Shaping an antibody to a DUF5678 domain

This site poses a problem of mixed chemistry. Leucines and phenylalanines offer oily surface to bury, but glutamates sit among them, and the backbone of a neighbouring loop and strand needs hydrogen-bond partners. A binder has to cover the greasy parts without stranding the polar ones.

The target is a DUF5678 domain-containing protein from the DPANN group, possibly a single domain of it: MEQSQELELLNGFEKDSAWFHEHINKLRGEGFTGRFVAIKGSKPIASGEKMDSVIKEIEKIGENPSFIFIEFVHPEGYTLIL

The starting design is an antibody Fv: VH: QVQLQESGPGLVKPSETLSLTCTVSGGSLFGNRFYWGWIRQPPGKGLEWIGSIDYSGTTYYNPSLKSRVTISVDTSKNQFSLKMNSMTAADTAVYYCARLFELPHESSDDFNELTVTYWGQGTLVTVSS VL: QSALTQPPSVSGAPGQRVAISCTGSSANIGAGYSVHWYQQLPRTAPKLLIYGNSARRSGVPDRFSGSQSGTSASLVITGLQPEDEADYFCQSWDSSLNALVFGTGTKVTVL

Co-folded model of the target and the binder:
């Protein structure tokens, strides 16, 4: 039971990571550039400029931050600045 | 899909410093619970963890190697790097960059349970004059 | 130096069952740290098969299974296939070494 939830976490995070990678431009267009964004069910559920802020927002909506994928929406043209 | 690609010299002279870079594509270095690290495998032998770095920049090193090892991140290039000083013939190995994943625990203990979720292709580093 | 010991080799015919042991200590598996398993095909990088003692990574066939008891763990392959011929490594955390540790490796040969 408890081990079952832990075992699915990696598979879930990898799915959310793939979704994030595929949709980062959509997230930029929605105003998330430069923010950490929490993803659940292929949509943003919280965001913030710092990881701590996102964790607090996740808790406010009744979710457990330990089980939620969070990633930084880096600026477009990231590699071109180099 | 996350892909990891090592780059750096394949030959290093004894006593010199190894410098390797891992370029990450298909993902960001900033995901929670993901660590980025280096693992090596001497030819025909087992695997040895060198160290890792988390998204916040905190580094974790194998104590047997920590005096010679530095892992760093270049977020502008989506890369992380390994420097290992004072190379000897015993350091000849295939070097892998890796993404590790932290499994959750309820305990207040400080330990991290990490599993290696992606490996680079590996690069052979030979230490020879 | 090896905190996790594995048999050097095991073999079986196609369709058979093989088991690979991973023997640890009270500093690693016996302290409650999970065991993860990797397959390394010839001349390739390892890939994750089993994590958290028994969870299969997405895409890993259900003929691969992992278990843990006491200070030891086991990887079982049923319905052995020619493509399963590879080296297999266990991995855990060791609190006395303060390091991630890998097992000594097991070569599986398909007869």
């Amino acid at each position: 039971m408890e081990q079952s939830q832990e075992l699915e976490l990696l598979n879930g995070f990898e799915k959310d990571s793939a979704w994030f990678h595929e949709h980062i431009n959509k997230l930029r267009g929605e105003g998330f550039t430069g923010r950490f964004v929490a993803i659940k069910g292929s949509k943003p559920i919280a965001s913030g400029e710092k990881m701590d802020s996102v964790i607090k927002e996740i808790e406010k909506i009744g979710e457990n931050p330990s089980f939620i994928f969070i990633e930084f929406v880096h600026p477009e043209g990231y590699t071109l600045i180099l | 899909q996350v892909q990891l690609q090592e780059s750096g010299p394949g030959l290093v002279k004894p006593s010199e410093t190894l410098s390797l870079t891992c370029t990450v594509s298909g993902g960001s270095l900033f995901g929670n619970r993901f660590y980025w690290g280096w693992i090596r495998q001497p030819p025909g032998k087992g695997l040895e963890w060198i160290g890792s770095i988390d998204y916040s920049g905190t580094t974790y090193y194998n104590p047997s190697l920590k005096s010679r090892v530095t892992i760093s991140v270049d977020t502008s290039k989506n890369q992380f790097s390994l420097k290992m000083n004072s190379m000897t013939a015993a350091d000849t190995a295939v070097y892998y960059c890796a993404r590790l994943f932290e499994l959750p625990h309820e305990s207040s203990d400080d330990f991290n349970e990490l599993t290696v979720t992606y490996w680079g292709q590996g690069t052979l580093v030979t230490v020879s004059s | 130096q090896s905190a996790l010991t594995q048999p050097p080799s095991v073999s079986g015919a196609p369709g058979q069952r093989v088991a690979i042991s991973c023997t640890g200590s009270s500093a690693n598996i016996g302290a409650g740290y999970s065991v993860h398993w990797y397959q390394q095909l010839p001349r390739t990088a390892p890939k994750l098969l089993i994590y958290g003692n028994s969870a299969r990574r997405s895409g890993v066939p259900d003929r691969f299974s992992g278990s843990q008891s006491g200070t030891s763990a086991s990887l079982v392959i049923t319905g052995l296939q020619p493509e399963d011929e590879a080296d297999y490594f266990c991995q855990s955390w060791d609190s006395s070494l303060n390091a991630l540790v890998f097992g000594t490796g097991t070569k599986v040969t398909v007869l």

Numbering is sequential along each chain and follows no antibody scheme. All structures and binding outcomes here come from a model, and none has been measured. Each mutant is built on and compared with the parent sequence, the best design up to that point.

The first mutant combines heavy-chain F30I/R33Y with light-chain R57P. Heavy-chain Phe30 grazes the target's strands, heavy-chain Arg33 rests on target Leu9 and Phe13 and hydrogen-bonds to the Ser66 backbone, and light-chain Arg57 forms a salt bridge with target Glu14. Basically, the trio pushes predicted binding far downward. No reliable complex emerges. Losing the arginines' polar contacts is a plausible cause, though the mutations cannot be separated.

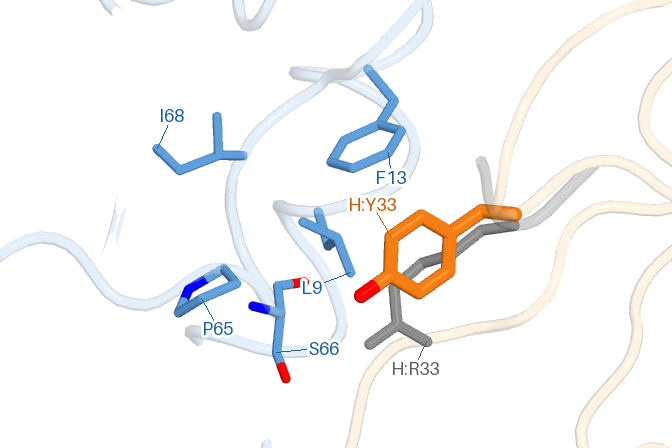
Heavy-chain R33Y, laid onto the parent's pose, near target Leu9, Phe13 and Ser66, with the old side chain gray, the new one orange and target residues blue. Here and below, any dashes link polar atoms that lie close in one sampled model; only those that persist from model to model count as bonds in the text.

Next, heavy-chain F30W joins light-chain S54K/A55K. Heavy-chain Phe30 skims target Phe36 and Phe72, light-chain Ser54 hydrogen-bonds to target Gln3, and light-chain Ala55 sits against target Leu7. This mutant is predicted to bind less strongly than the parent sequence. The tryptophan settles on both phenylalanines and light-chain Lys55 keeps the Leu7 contact, but the Gln3 bond disappears and the antibody shifts. The added packing may not repay those disturbances.

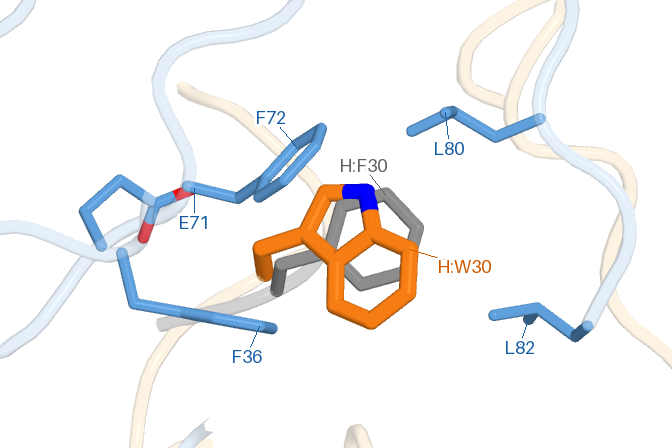
Heavy-chain F30W near target Phe36, Glu71 and Phe72.

Heavy-chain R33N/F101L/E106P changes Arg33 along with Phe101, which lies across target Leu9, Leu10 and Phe13, and Glu106, which has no lasting partner. In the model, the combination appears to compromise binding severely. The antibody finds no convincing placement. Two residues covering the same helical patch shrink at once, which probably leaves it poorly buried, although the proline may also distort its loop.

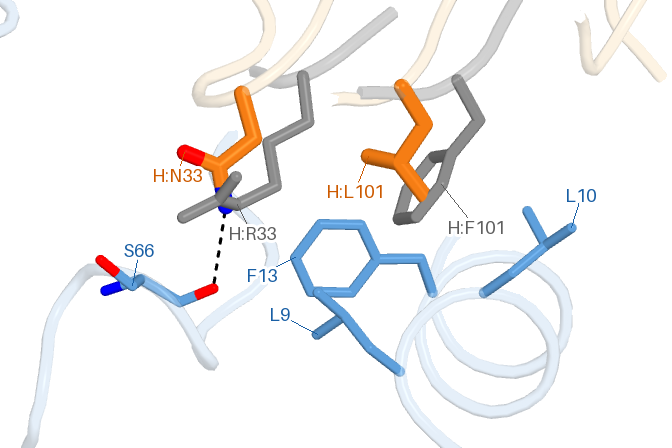
Heavy-chain R33N/F101L near target Leu9, Leu10, Phe13 and Ser66.

Heavy-chain R33I/Y55W comes with light-chain S58T. Besides Arg33, this alters heavy-chain Tyr55, which leans on target Met51, and light-chain Ser58, which brushes target Asn11. Given these mutations, the model would expect greatly diminished binding. The complex is too uncertain to read. Replacing heavy-chain Arg33 is common to all the large losses so far, suggesting that its long, hydrogen-bonding side chain matters, but it never changes alone.

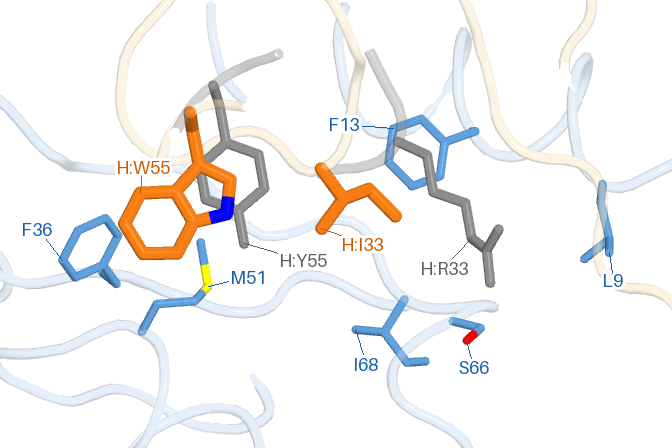
Heavy-chain R33I/Y55W near target Leu9, Phe13, Met51 and Ser66.

Heavy-chain N32Y replaces an asparagine that touches target Phe13 and Ile70 and hydrogen-bonds to the backbone of Ile68 and Ile70. Basically, N32Y pushes computed binding downward. The tyrosine packs against target Met51, Ile55 and Ile70, and the main chains stay paired, but the side-chain hydrogen bonds vanish. A small amide that satisfies the target's backbone seems worth more here than extra oily surface.

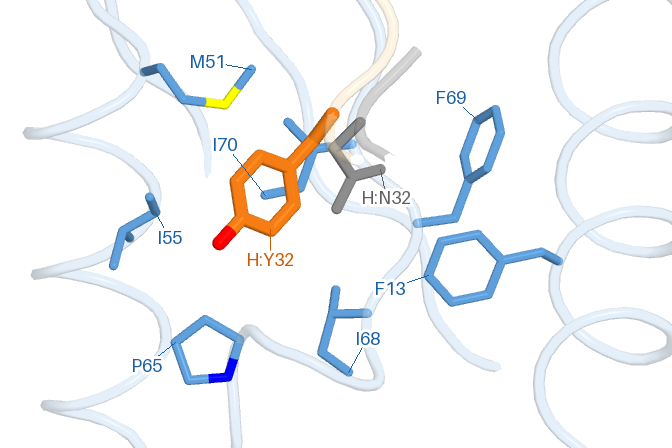
Heavy-chain N32Y near target Phe13, Met51, Ile68 and Ile70.

Light-chain Y51S alters a framework tyrosine that covers target Leu7 and Leu10 and hydrogen-bonds to the Leu7 backbone. The mutant is predicted to bind more strongly than the parent sequence, and it becomes the new parent. The serine only grazes target Glu6, yet heavy-chain Ser28 gains a hydrogen bond to target Ser17 and heavy-chain Phe30 now packs on Glu71. Local contacts do not explain the gain; perhaps removing the ring lets the heavy chain seat better.

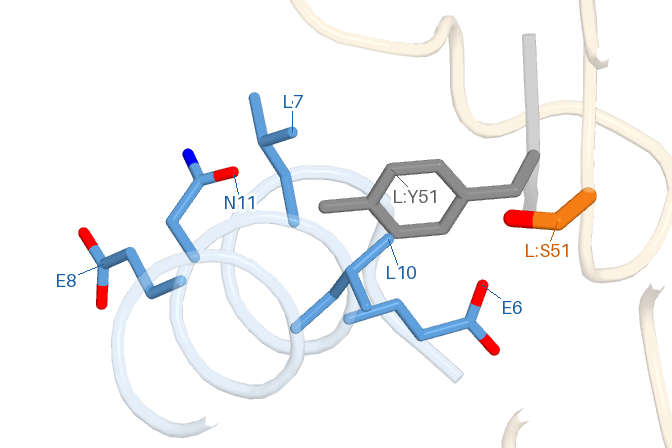
Light-chain Y51S near target Glu6, Leu7 and Leu10.

Heavy-chain F34N replaces a ring that, in this parent, lies against target Phe13, Glu14, Ser17 and Phe69. By prediction, F34N appears to weaken binding drastically. No dependable arrangement is found. Asparagine is probably too short and polar to cover the target's two aromatic rings.

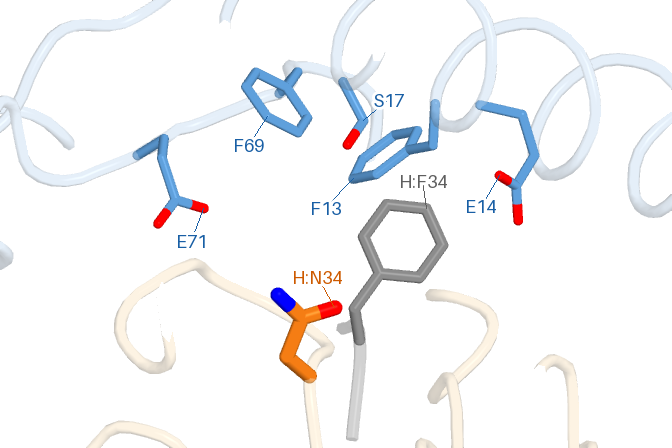
Heavy-chain F34N near target Phe13, Glu14, Ser17 and Phe69.

Heavy-chain G27D/F30D is paired with light-chain R57F. The backbones of heavy-chain Gly27 and Phe30 hydrogen-bond to target His21 and Glu71 respectively, and Phe30 also packs on Glu71 and Leu80. Light-chain Arg57 touches target Leu10 and pairs with Glu14. Given this set, the model would expect much poorer binding. It cannot place the antibody with confidence. Adding negative charges and removing a positive one likely suits this acidic surface badly.

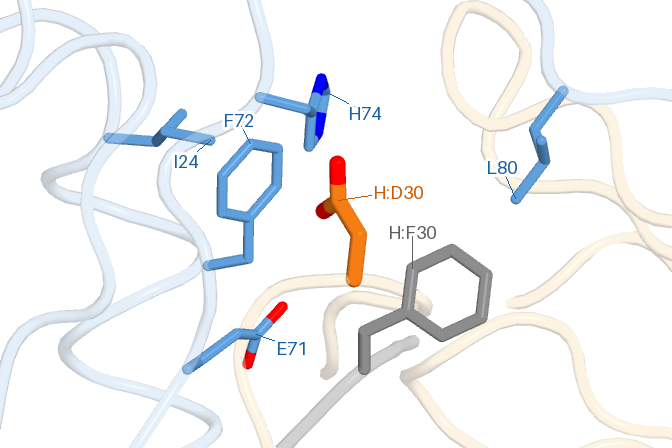
Heavy-chain F30D, laid onto the parent's pose, near target Glu71, Phe72 and Leu80.

Heavy-chain G26P/G31L/F34Y changes Gly26, which skims target Ala18 and His21, Gly31, whose backbone hydrogen-bonds to target Glu71, and Phe34 on its aromatic patch. Basically, these mutations push modelled binding steeply downward. The proline meets target His21 and the leucine meets Phe69 and Glu71, but the tyrosine is left barely in contact. The antibody shifts, and heavy-chain Ser28 loses target Ser17 and Phe20. Replacing two flexible glycines may force the loop into a less suitable shape.

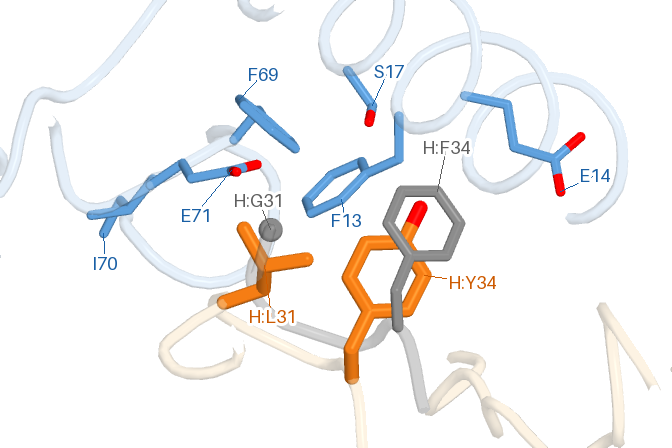
Heavy-chain G31L/F34Y near target Phe13, Phe69 and Glu71.

Light-chain S58M lengthens a serine at the rim, in light contact with target Leu7 and Asn11. This mutant is expected to bind less strongly than the parent sequence. The methionine merely brushes Asn11, while heavy-chain Ser28 loses its side-chain bond to target Ser17 and light-chain Arg57 leaves Leu10. The larger residue seems to unsettle the fit without finding anything to bury.

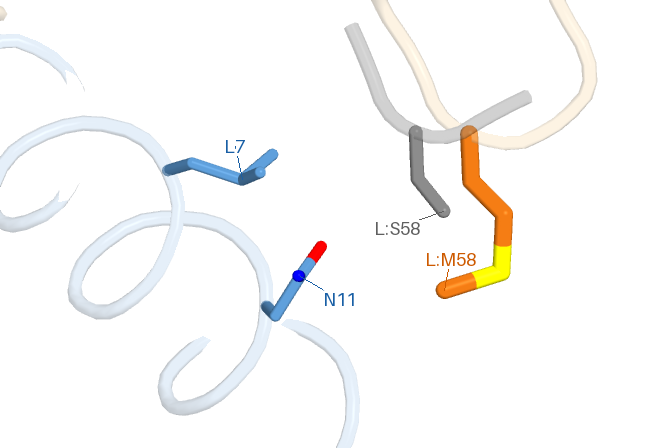
Light-chain S58M near target Leu7 and Asn11.

Heavy-chain F34Y, now alone, adds a hydroxyl to the ring lying on target Phe13, Glu14, Ser17 and Phe69. In the model, F34Y appears to compromise binding. The tyrosine keeps most of that packing and hydrogen-bonds to the Phe13 backbone, and heavy-chain Tyr118 picks up target Glu14. However, heavy-chain Arg99 stops packing on Glu14, and heavy-chain Thr117 and light-chain Arg57 come away from target Leu10. Accommodating the hydroxyl may cost more than its bond returns.

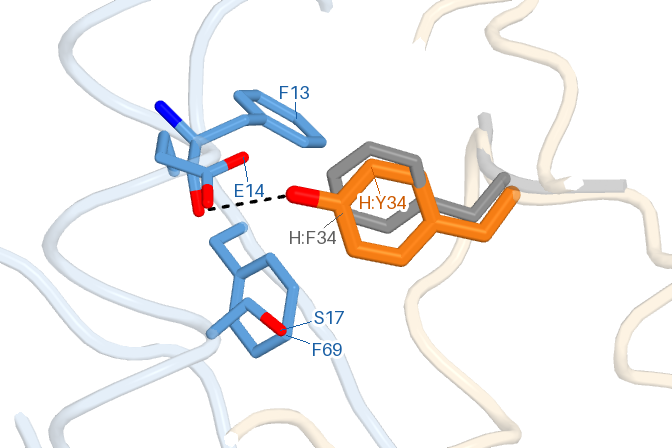
Heavy-chain F34Y near target Phe13, Glu14, Ser17 and Phe69.

Heavy-chain F34L swaps the same ring, with its contacts to target Phe13 and Phe69, for a branched aliphatic group. Given F34L, the model would expect sharply diminished binding. No trustworthy complex results. Taken with asparagine, this suggests that the position needs reach or a flat face, and that hydrophobicity alone is insufficient.

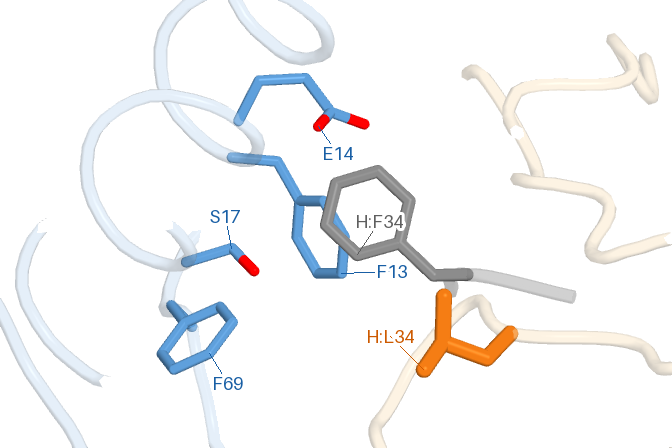
Heavy-chain F34L near target Phe13, Glu14, Ser17 and Phe69.

Heavy-chain F34R puts a long, positive side chain in place of the ring on target Phe13, Glu14, Ser17 and Phe69. Basically, F34R pushes predicted binding upward, and it is carried forward. The arginine still packs on both phenylalanines, hydrogen-bonds to the target's Ile70 backbone and forms a salt bridge with Glu71. The antibody shifts: heavy-chain Ser28 trades target Ser17 and Phe20 for Glu71, and heavy-chain Phe30 reaches target Phe36. Arginine probably succeeds by covering the rings while also answering the polar groups beyond them.

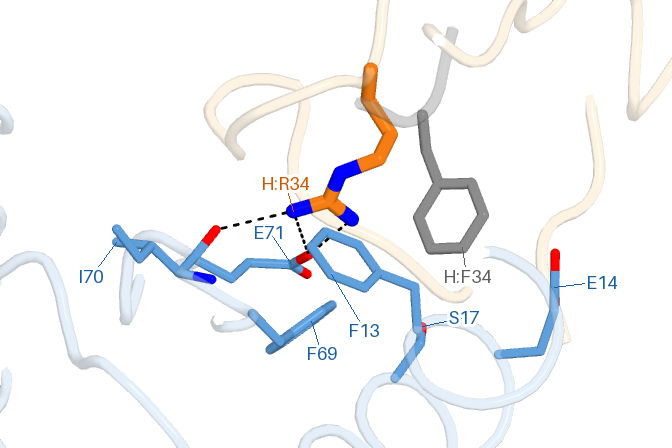
Heavy-chain F34R near target Phe13, Phe69, Ile70 and Glu71.

In heavy-chain G26L/E106N/Y118K, the outgoing Gly26 hydrogen-bonds through its backbone to target His21, Glu106 sits against the like-charged target Glu2, and Tyr118 hydrogen-bonds to target Glu14. The mutant is predicted to bind less strongly than the parent sequence. The leucine grazes target His21 and Thr79, the asparagine rests on Met1, and the lysine finds no steady partner. Heavy-chain Arg33 and Pro104 also slip off target Leu9 and Glu6. Relieving the repulsion apparently does not offset the combined losses.

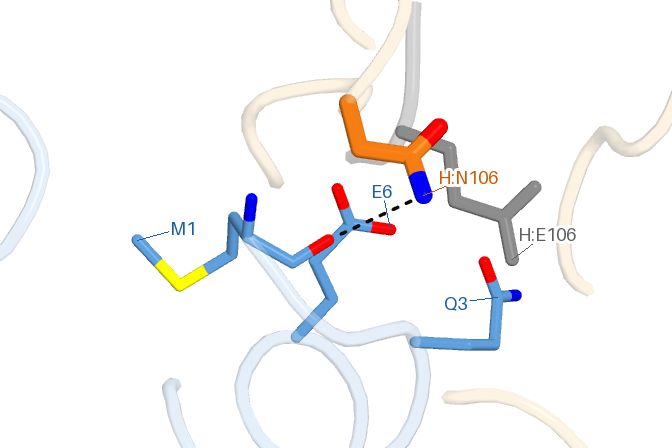
Heavy-chain E106N, with the parent laid onto the new pose, near target Met1, Gln3 and Glu6.

Heavy-chain G26A/F30M/Y118F revisits Gly26 and Tyr118, with their bonds to target His21 and Glu14, and adds Phe30, which now packs on target Phe36 and Phe72 and pairs with the Phe72 backbone. By prediction, the combination appears to boost binding, and it becomes the parent sequence. The His21 and Glu14 bonds go, so neither seems essential. The methionine keeps the old contacts and adds target His74, while heavy-chain Asn32 gains target Met51 and heavy-chain Tyr55 gains Phe36. A snugger fit along the strands is a plausible reason, but no single mutation can be credited.

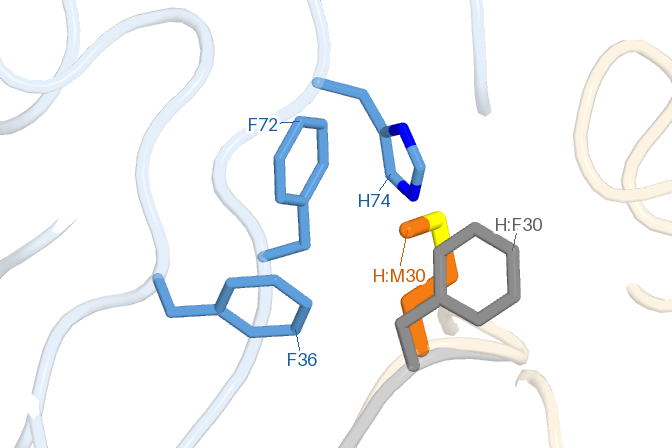
Heavy-chain F30M near target Phe36, Phe72 and His74.

Heavy-chain R34Y replaces the arginine that lies on target Phe69, bonds to the Ile70 backbone and pairs with Glu71. Given R34Y, the model would expect greatly diminished binding. The antibody has no well-defined position. Tyrosine cannot supply the salt bridge, on which the shifted arrangement may now depend.

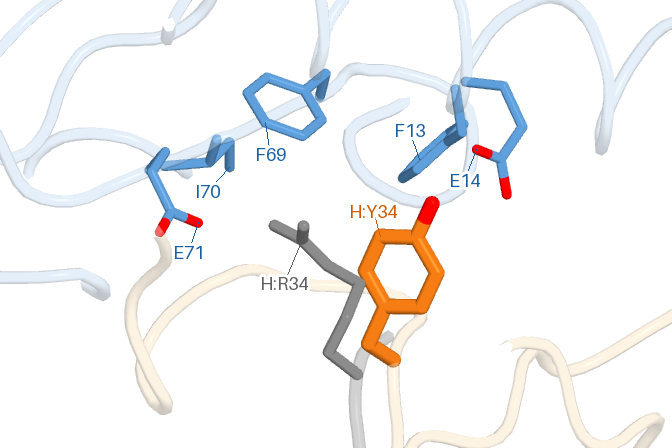
Heavy-chain R34Y near target Phe69, Ile70 and Glu71.

Heavy-chain S28K/M30H/R34F alters that same arginine, together with Ser28, which touches target Glu71 and hydrogen-bonds to His74, and Met30, which lies on target Phe36, Phe72 and His74. Basically, the three push computed binding far downward. No credible complex remains to inspect. Phenylalanine served at heavy-chain position 34 earlier, but here it removes the salt bridge just as two other strand contacts change, which may be too much together.

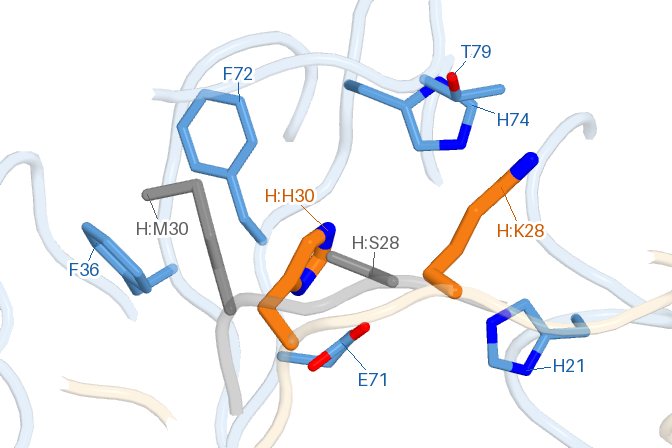
Heavy-chain S28K/M30H near target Phe36, Glu71, Phe72 and His74.

Heavy-chain N32S/R33H comes with light-chain R57A. Heavy-chain Asn32 bonds to the backbone of target Ile68 and Ile70, heavy-chain Arg33 covers target Leu9 and Phe13 and bonds to Ser66, and light-chain Arg57 pairs with target Glu14. This mutant is predicted to bind far less strongly than the parent sequence. The serine keeps Ile70 and the histidine keeps Ser66, but they give up Ile68, Leu9 and Phe13, and the Glu14 salt bridge goes. Heavy-chain Met30 also loses its backbone pairing with target Phe72. The shorter side chains likely cannot hold helix and strand together.

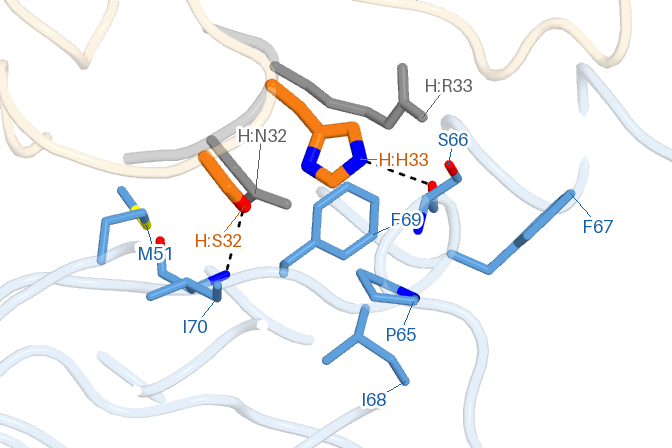
Heavy-chain N32S/R33H near target Met51, Ser66, Ile68, Phe69 and Ile70.

The best design overall carries heavy-chain G26A/F30M/F34R/Y118F and light-chain Y51S. It is predicted to bind far better than the start, with a confidently modelled interface.

Its sequence is: VH: QVQLQESGPGLVKPSETLSLTCTVSAGSLMGNRRYWGWIRQPPGKGLEWIGSIDYSGTTYYNPSLKSRVTISVDTSKNQFSLKMNSMTAADTAVYYCARLFELPHESSDDFNELTVTFWGQGTLVTVSS VL: QSALTQPPSVSGAPGQRVAISCTGSSANIGAGYSVHWYQQLPRTAPKLLISGNSARRSGVPDRFSGSQSGTSASLVITGLQPEDEADYFCQSWDSSLNALVFGTGTKVTVL

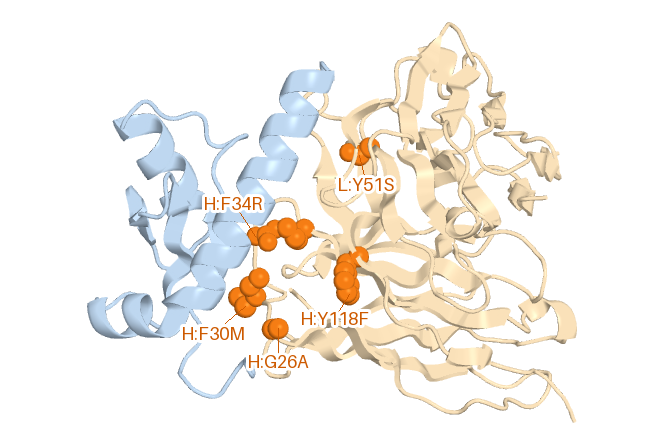
The final complex, with the target pale blue, the binder pale orange and the side chains that differ from the start as orange spheres.

The predictions favor a binder whose first heavy-chain loop follows the target's backbone from Ser66 to Phe72. Heavy-chain position 32 suits a small amide that bonds to target Ile68 and Ile70. Position 34 does best with arginine, which covers target Phe69 and reaches Glu71. On the weaker evidence of combined mutations, heavy-chain position 33 suits arginine spanning target Leu9, Phe13 and Ser66, and position 30 suits a flexible hydrophobic residue against target Phe36, Phe72 and His74.

Around that loop, the favored design keeps heavy-chain Phe101 over target Leu9, Leu10 and Phe13, heavy-chain Tyr55 on target Phe36 and Met51, and light-chain Arg57 paired with target Glu14, though none is tested alone. The predictions argue against short side chains or tyrosine at heavy-chain position 34, a bulky ring at heavy-chain position 32, and probably added negative charge near target Glu71. At light-chain positions 51 and 58, they prefer a small serine to the larger residues tried.